Editing a nanobody against a Ferrimonas host attachment protein

Target, the Ferrimonas host attachment protein (possibly one domain of it): MPDTWVLVADSCHARFFTNEQASGPIVEQYALTNPSGRLHRGDIVSDRQGHNRKGDMGHEAKAQQEGISRFASSVCETLEQARNEGELGKLYVVAPPQFLGELRKHQSTPLQKHVAQELGKNLATSDVDTIRDALPNRL

Starting nanobody, numbered sequentially along the chain: EVQLVESGGGQVETGGSLRLSCQASGSTSSLSQWAWFRQRPGKEREFVATIVIRYDPETYGSSVKGRFTISRDNAKSTVYLQMNSLKPEDTAVYYCYASTRFSESWGQGTQVTVSS

Computed backbone of the complex, before any changes:
């Protein structure tokens, strides 16, 4: 039987965990970082933009949203390929509500059927014990 | 820590092709993700492409989709960017990026110049 997966993510990070025994621990298998999010931590890009733009929308704000959408797509494609390889059982998704919305836009109907529960929390930088405690006792 | 070395940049005419390479060394066993970025003259650095190592999902920036292809060779710890149908607006310094859960690394960049 394929393992239960837990995705813990925000617009900058996605961490993928598996759970073999329903009441047992989760084990982090790998993580993705939104490459566009790292540009903002470098900060040179961010110190001049949004406040100087007039008109419709800031060029930087649109680029940031495109980066978030691409990141959500990459996360969902990772899950989709795991599903196609028979590795994905139930899926729990933990993410801030806005990013849950982004993820839903990129989920295929078959992938959506794997989603057992969504939690609208940002635990992307939390330790594994905090994440496990936020999940149902039996996964 | 991972060190990245790009190669393959240069000059090419409009409509031409180039293939960039980036080889990682050091603690490469925990790499999870590759990306390419570019910085065009007078512009901010922008996203070009990314590939996730385990399942190979690829994502591209809108200005290069359909013309550029990212790929990797895990045995050589190397990522590639095949750039086809090049335009003058593709002129930029191209940067390699790699990440693990705990760290990320950037290459020093390689210049691509597309002449009219």
């Amino acid at each position: 039987m394929p393992d239960t997966w837990v995705l813990v993510a925000d617009s900058c990070h996605a961490r993928f965990f598996t759970n073999e025994q329903a009441s047992g621990p989760i084990v982090e298998q790998y993580a993705l970082t939104n490459p566009s999010g790292r540009l903002h931590r470098g900060d040179i890009v961010s110190d001049r933009q949004g406040h100087n733009r007039k008109g419709d929308m800031g060029h930087e704000a649109k680029a940031q949203q495109e980066g978030i959408s691409r990141f959500a797509s990459s996360v969902c494609e990772t899950l989709e390929q795991a599903r196609n390889e028979g590795e994905l059982g139930k899926l729990y998704v933990v993410a801030p509500p806005q990013f849950l919305g982004e993820l839903r836009k990129h989920q295929s109907t078959p992938l959506q059927k794997h989603v057992a529960q969504e939690l609208g929390k940002n635990l992307a930088t939390s330790d594994v014990d905090t994440i496990r405690d936020a999940l149902p006792n039996r996964l | 820590e991972v060190q990245l070395v790009e190669s393959g940049g240069g000059q090419v005419e409009t409509g031409g092709s180039l293939r960039l390479s980036c080889q990682a060394s050091g603690s490469t066993s925990s790499l999870s993700q590759w990306a390419w970025f570019r910085q065009r003259p007078g512009k901010e650095r922008e996203f070009v492409a990314t590939i996730v190592i385990r399942y190979d999902p690829e994502t591209y920036g809108s200005s290069v989709k359909g013309r550029f292809t990212i790929s990797r060779d895990n045995a050589k710890s190397t990522v590639y960017l095949q750039m086809n149908s090049l335009k003058p607006e593709d002129t930029a310094v191209y940067y390699c990026y790699a990440s693990t859960r705990f760290s990320e690394s950037w290459g020093q960049g390689t210049q691509v110049t597309v002449s009219s």

All structures here are computer models, and the effects on binding are predicted from them rather than measured.

1. With S32A in CDR1 and D56S and P57V in CDR2, predicted binding is much stronger. Ala32 gives up serine's hydrogen bond to the target's Ala31 backbone. Val57 keeps proline's contact with target Glu77, though not Thr78 or Gln81, and binder Thr59 gains a hydrogen bond to Ser74 on the same helix. Ser56 makes no steady contact, but removing aspartate may help near this acidic surface. No edit can be credited alone, and all three enter the current lead.

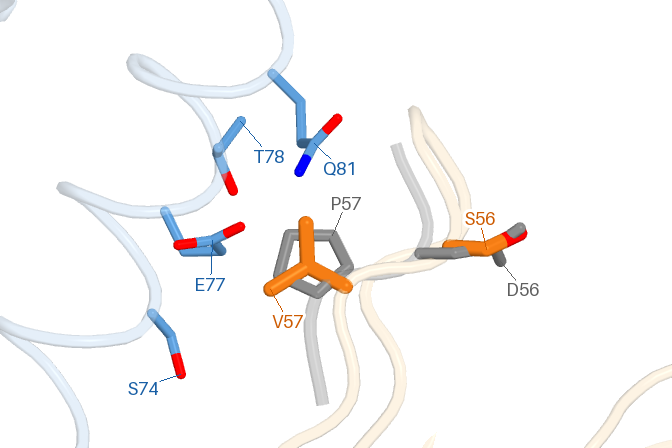
P57V and D56S near target Ser74, Glu77, Thr78 and Gln81, with old side chains gray, new ones orange and target residues blue. Throughout, dashed lines are the polar contacts of just the one model drawn; a bond that most other predictions lack is treated as absent in the text.

2. I53L, Y55W and T59Q, all in CDR2, give what is expected to be a weaker binder. Tyr55 lies against target Thr78, Gln81, Ala82, Glu85 and Glu87, and hydrogen-bonds to Glu87. Tryptophan lacks the hydroxyl and loses both glutamates. New hydrogen bonds, from the Leu53 backbone to target Tyr30 and from Gln59 to target Ser73, apparently do not compensate. The lead stands.

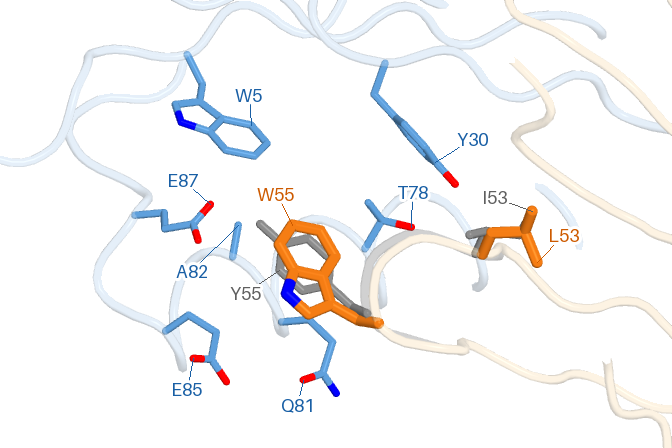
Y55W and I53L with target Tyr30, Gln81, Glu85 and Glu87.

3. Y55W together with R101P in CDR3 is predicted to destabilize the complex greatly. Trp55 now leans toward target Trp5 and Tyr30, again without the Glu87 hydrogen bond. Pro101 touches target Ala31 but cannot replace arginine's salt bridge to Glu28, and it may also constrain the loop. Neither edit is kept.

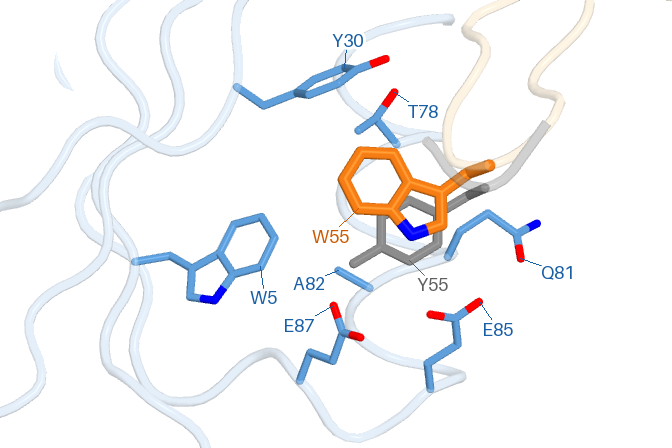
Y55W among target Trp5, Tyr30, Thr78, Gln81 and Glu87.

4. S30R and W34Y in CDR1, plus F102T in CDR3, leave predicted binding about the same. None of these positions holds steady contact with the target before or after, which probably explains why such different side chains are tolerated. The current lead is retained.

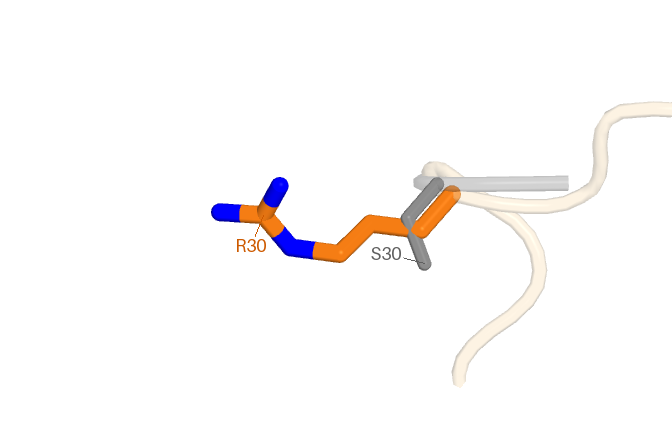
S30R, with no target residue near enough to draw.

5. For Q33S in CDR1 and R101H in CDR3, the predicted effect is strongly negative. Gln33 rests on target Leu32 and hydrogen-bonds to the Thr33 backbone, while the shorter serine only grazes this strand. His101 still reaches target Glu28, but a mostly neutral ring offers a hydrogen bond in place of the salt bridge. Either loss could matter, and both edits are dropped.

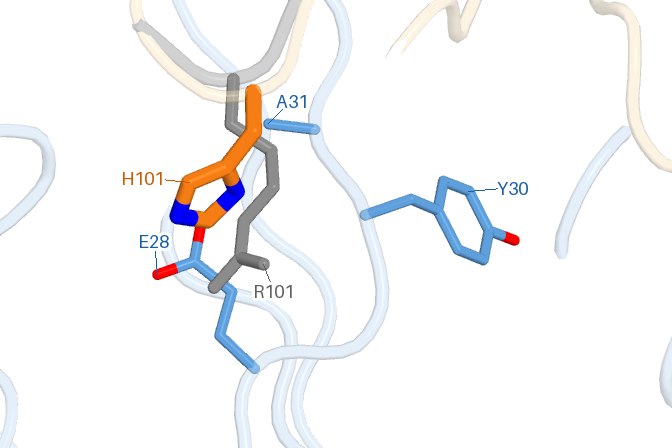
R101H beside target Glu28, Tyr30 and Ala31.

6. Predicted binding is weaker with A32G in CDR1 and I53K in CDR2, so the lead stays. Glycine brushes target Ala31 and Leu32 just as alanine does, and neither residue at binder position 53 makes steady contact. These contacts do not explain the result, though added flexibility or poorer packing within the loops might.

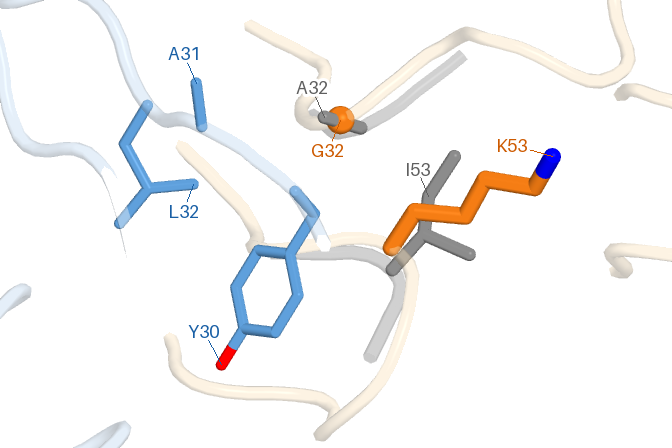
A32G and I53K near target Tyr30, Ala31 and Leu32.

7. R54H in CDR2 and Y97H in CDR3 are predicted to destabilize the complex. His54 keeps arginine's packing against target Tyr30 but loses the salt bridge to Glu87. The smaller, more polar His97 gives up tyrosine's contact with target Pro35, where an aromatic ring is a natural partner. The step cannot separate these losses and is set aside.

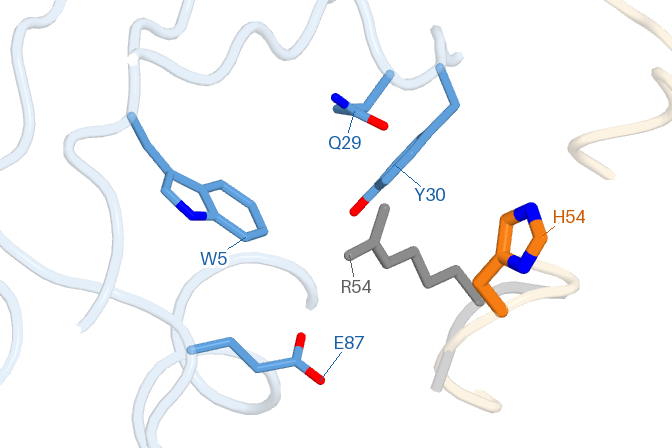
R54H with target Trp5, Gln29, Tyr30 and Glu87.

8. The variant with Y55K in CDR2 and T100S in CDR3 is expected to be a much weaker binder. Lys55 forms salt bridges with target Glu85 and Glu87, but loses the ring's packing on Thr78 and Ala82, and binder Arg54 loses its own bridge to Glu87. Ser100 sheds only a faint contact with target Thr33. Complementary charge seems a poor substitute for the ring, and the lead is unchanged.

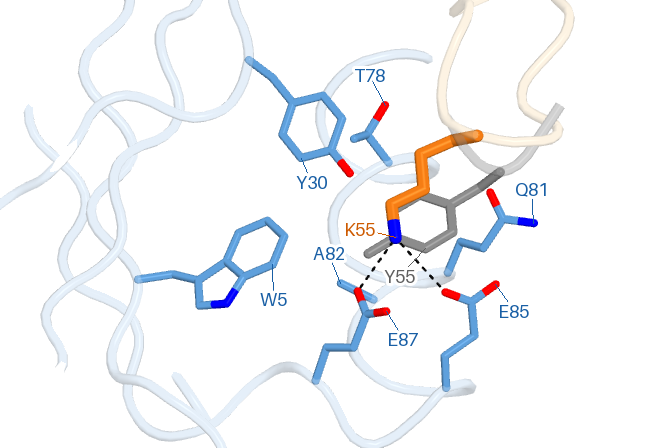
Y55K facing target Tyr30, Gln81, Glu85 and Glu87.

9. V52Q in CDR2 with R101Y in CDR3 has a roughly neutral predicted effect. Gln52 preserves valine's contact with target Leu32 and adds hydrogen bonds to Tyr30 and Thr78. Tyr101 abandons the target Glu28 salt bridge, but lies against Arg15 and Ala31 and hydrogen-bonds to Arg15 and the Ala124 backbone. Gains and losses may cancel, and neither edit is adopted.

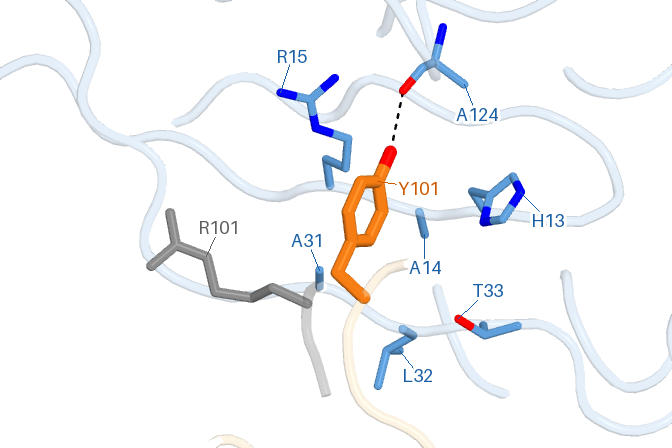
R101Y near target Arg15, Ala31 and Ala124.

10. Combining A32I in CDR1, Y55N in CDR2 and S99A in CDR3 makes predicted binding much weaker. Ile32 gains packing on target Ala31, and Ala99 skims target Thr33 as serine does. The conspicuous change is Asn55, which hydrogen-bonds to target Thr78 but is too small to cover tyrosine's patch. Binder Arg54 also loses its salt bridge to target Glu87. The lead stands.

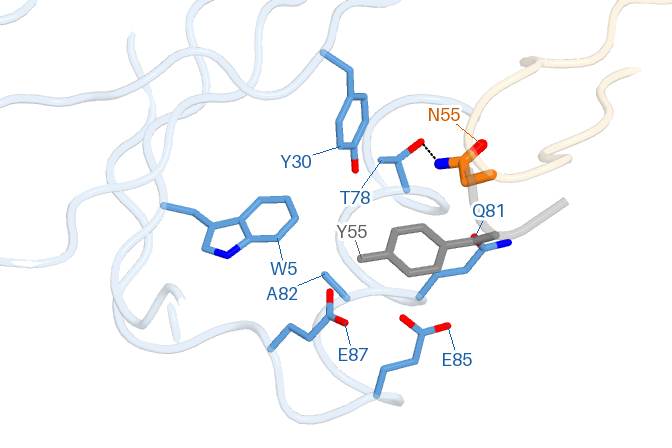
Y55N with target Thr78, Gln81, Ala82, Glu85 and Glu87.

11. The variant with W34Y in CDR1 and E58K in CDR2 is expected to be a stronger binder, and becomes the current lead. Contacts do not explain it: neither position steadily touches the target, and binder Thr59 even loses its hydrogen bond to target Ser74. W34Y also appears in the neutral step 4, which hints at E58K without isolating it. Reversing that charge could favor the acidic target helix at longer range.

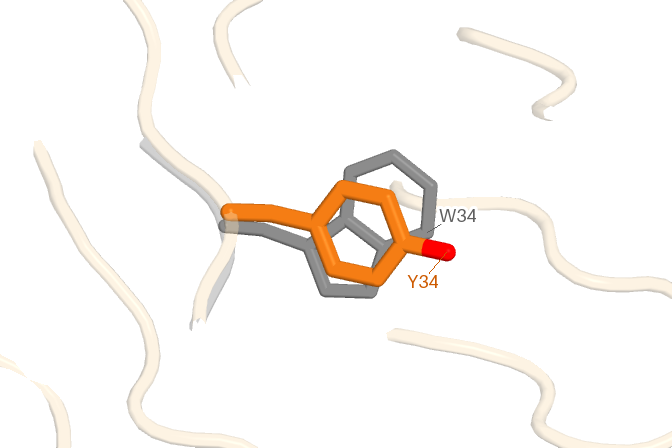
W34Y, with no target residue within drawing distance.

12. V52T in CDR2, with S99R and E104F in CDR3, has a strongly negative predicted effect and is discarded. The variant has no reliable modelled placement, so only the old contacts offer clues. Val52 sits against target Leu32, Ser99 is close to Thr33, and Glu104 pairs with Arg38. Phenylalanine cannot form that salt bridge, and a bulky Arg99 might crowd the interface.

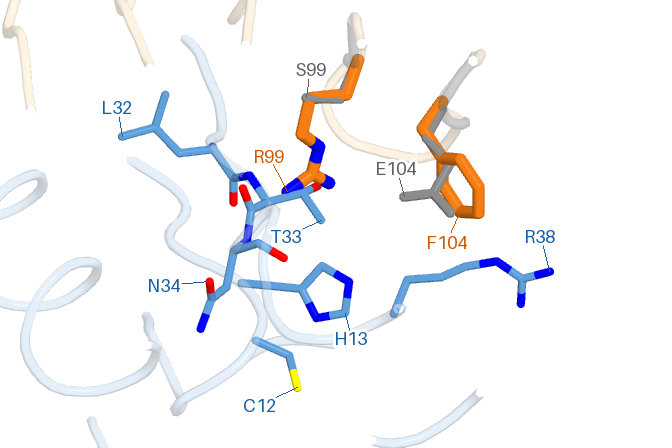
S99R and E104F laid onto the earlier design's pose, near target Thr33, Asn34 and Arg38.

13. Predicted binding is weaker with Y97L and R101Y, both in CDR3. Leu97 loses the contact with target Pro35. Tyr101 again trades the target Glu28 salt bridge for a hydrogen bond to Arg15. Since R101Y is part of the neutral step 9, suspicion falls on Y97L, although Gln52 could have masked a cost there. The lead is kept.

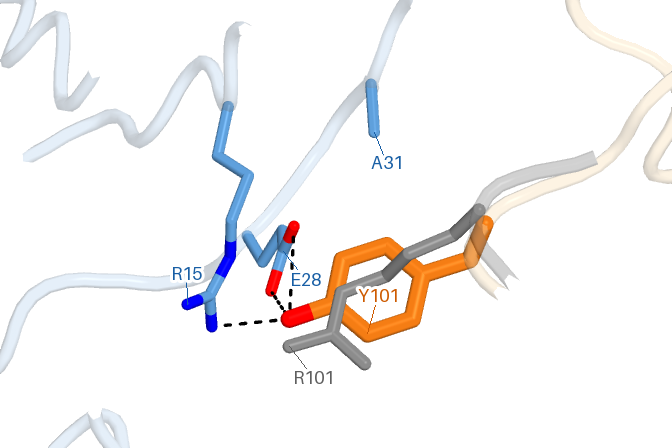
R101Y beside target Arg15, Glu28 and Ala31.

14. A32D in CDR1, V57A in CDR2 and E104D in CDR3 are predicted to destabilize the complex. Asp32 gains contact with target Tyr30 and a hydrogen bond to the Ala31 backbone, but binder Arg101 loses its bridge to target Glu28. Ala57 no longer reaches target Thr78, and the shorter Asp104 keeps the salt bridge to target Arg38 without the packing. A looser fit is a plausible cause, and none is carried forward.

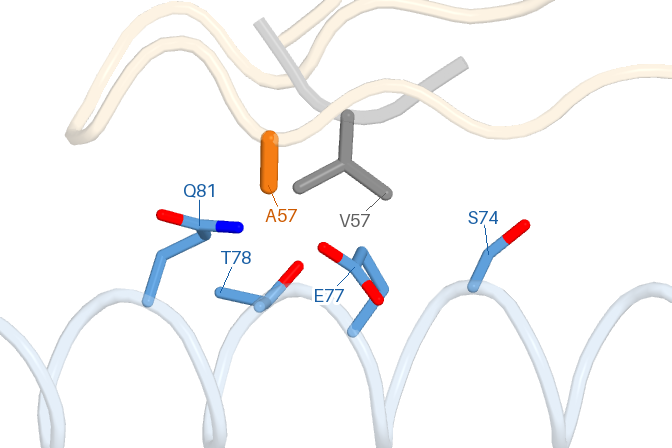
V57A along target Ser74, Glu77, Thr78 and Gln81.

15. With L31I in CDR1, R54K in CDR2 and F102Y in CDR3, predicted binding is essentially unchanged, and the lead stays. Binder positions 31 and 102 remain out of steady contact. Lys54 still lies against target Tyr30 but loses the Glu87 salt bridge, so that bridge looks dispensable, at least while a long, positive side chain remains.

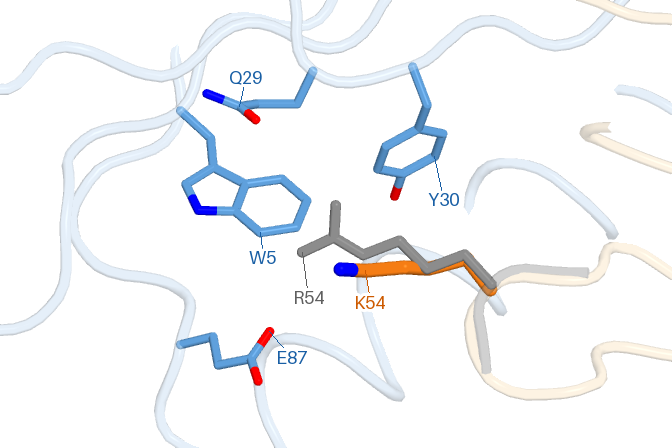
R54K near target Tyr30 and Glu87.

16. Pairing R54K with Y55N in CDR2 gives what is expected to be a much weaker binder. Lys54 behaves as in step 15, while Asn55 retains only target Gln81 from tyrosine's patch, and binder Val57 slips off target Thr78. Because R54K appears tolerated in step 15, losing the tyrosine is the likely cause. Both edits are dropped.

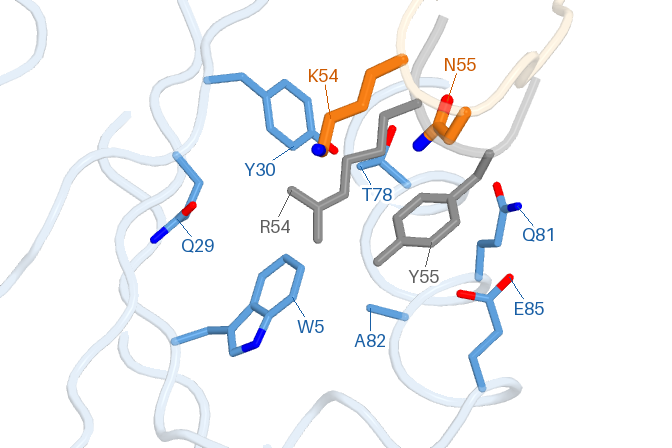
Y55N and R54K with target Tyr30, Thr78, Gln81, Ala82 and Glu85.

17. The predicted effect of V57W in CDR2 and T100N in CDR3 is strongly negative, and neither is kept. The model cannot place this variant with confidence, so the reason is uncertain. Val57 fits against target Glu77 and Thr78, where tryptophan may be too large, whereas Thr100 only brushes target Thr33.

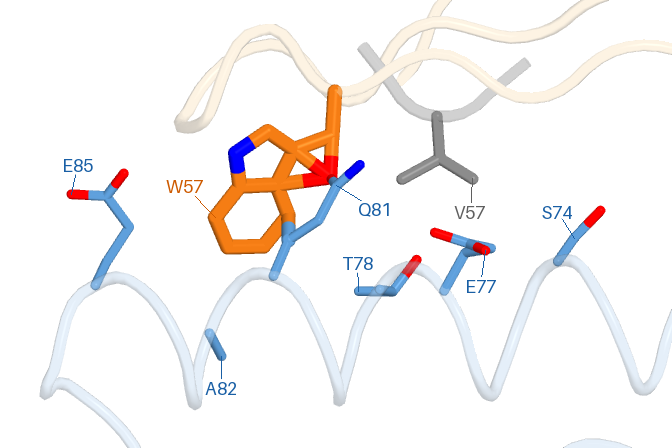
V57W by target Ser74, Glu77, Thr78 and Gln81.

18. R54A in CDR2 and Y97R in CDR3 are predicted to destabilize the complex severely, again with no dependable bound arrangement. Alanine is probably too short to take over arginine's packing on target Tyr30. Arg97 replaces the ring that rests on target Pro35 with a positive charge that target Arg38 might repel. The lead stays.

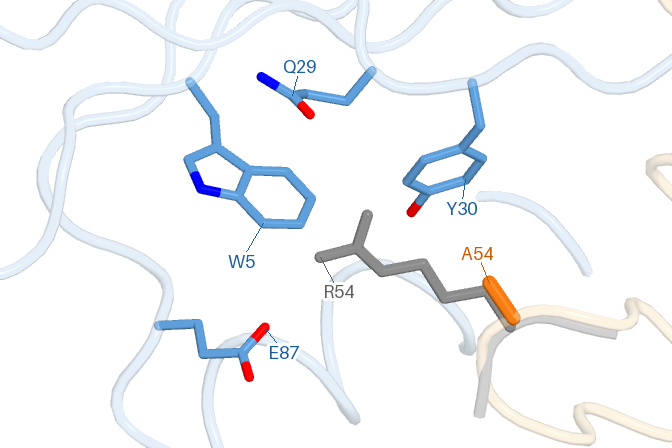
R54A laid onto the earlier design's pose, near target Tyr30 and Glu87.

The best design overall comes from step 11 and carries S32A, W34Y, D56S, P57V and E58K. It is expected to be a much stronger binder than the start, with moderate confidence in the modelled interface.

Final sequence: EVQLVESGGGQVETGGSLRLSCQASGSTSSLAQYAWFRQRPGKEREFVATIVIRYSVKTYGSSVKGRFTISRDNAKSTVYLQMNSLKPEDTAVYYCYASTRFSESWGQGTQVTVSS

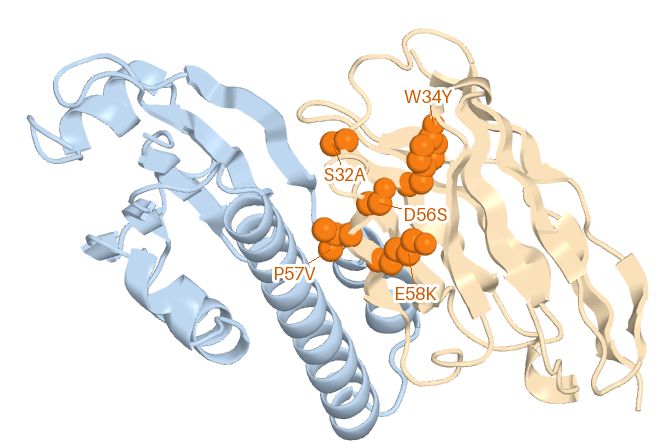
The final complex, with the target pale blue, the binder pale orange and side chains that differ from the start as orange spheres.

Because edits come in groups, the preferences are inferences. The predictions most clearly favor Tyr55 in the binder, its ring on the target helix from Thr78 to Glu85 and its hydroxyl at Glu87. Beside it they favor a long, positive residue at 54 against target Tyr30, a compact valine at 57, and serine and lysine over acids at 56 and 58.

Along the target's strand, they favor binder Val52 on Leu32, Gln33 at the Thr33 backbone, and Arg101 toward Glu28, with tyrosine a possible alternative at 101. Binder Tyr97 suits target Pro35, and Glu104 suits target Arg38. Framework Phe37, Arg45 and Phe47 pack against target Pro35, Leu39 and Arg70, but are untested.

The predictions argue against replacing binder Tyr55 or Tyr97, shortening Gln33, putting proline or histidine at 101, and placing alanine or tryptophan at 57. An added hydrogen bond or salt bridge is not enough to improve predicted binding when the existing packing is lost.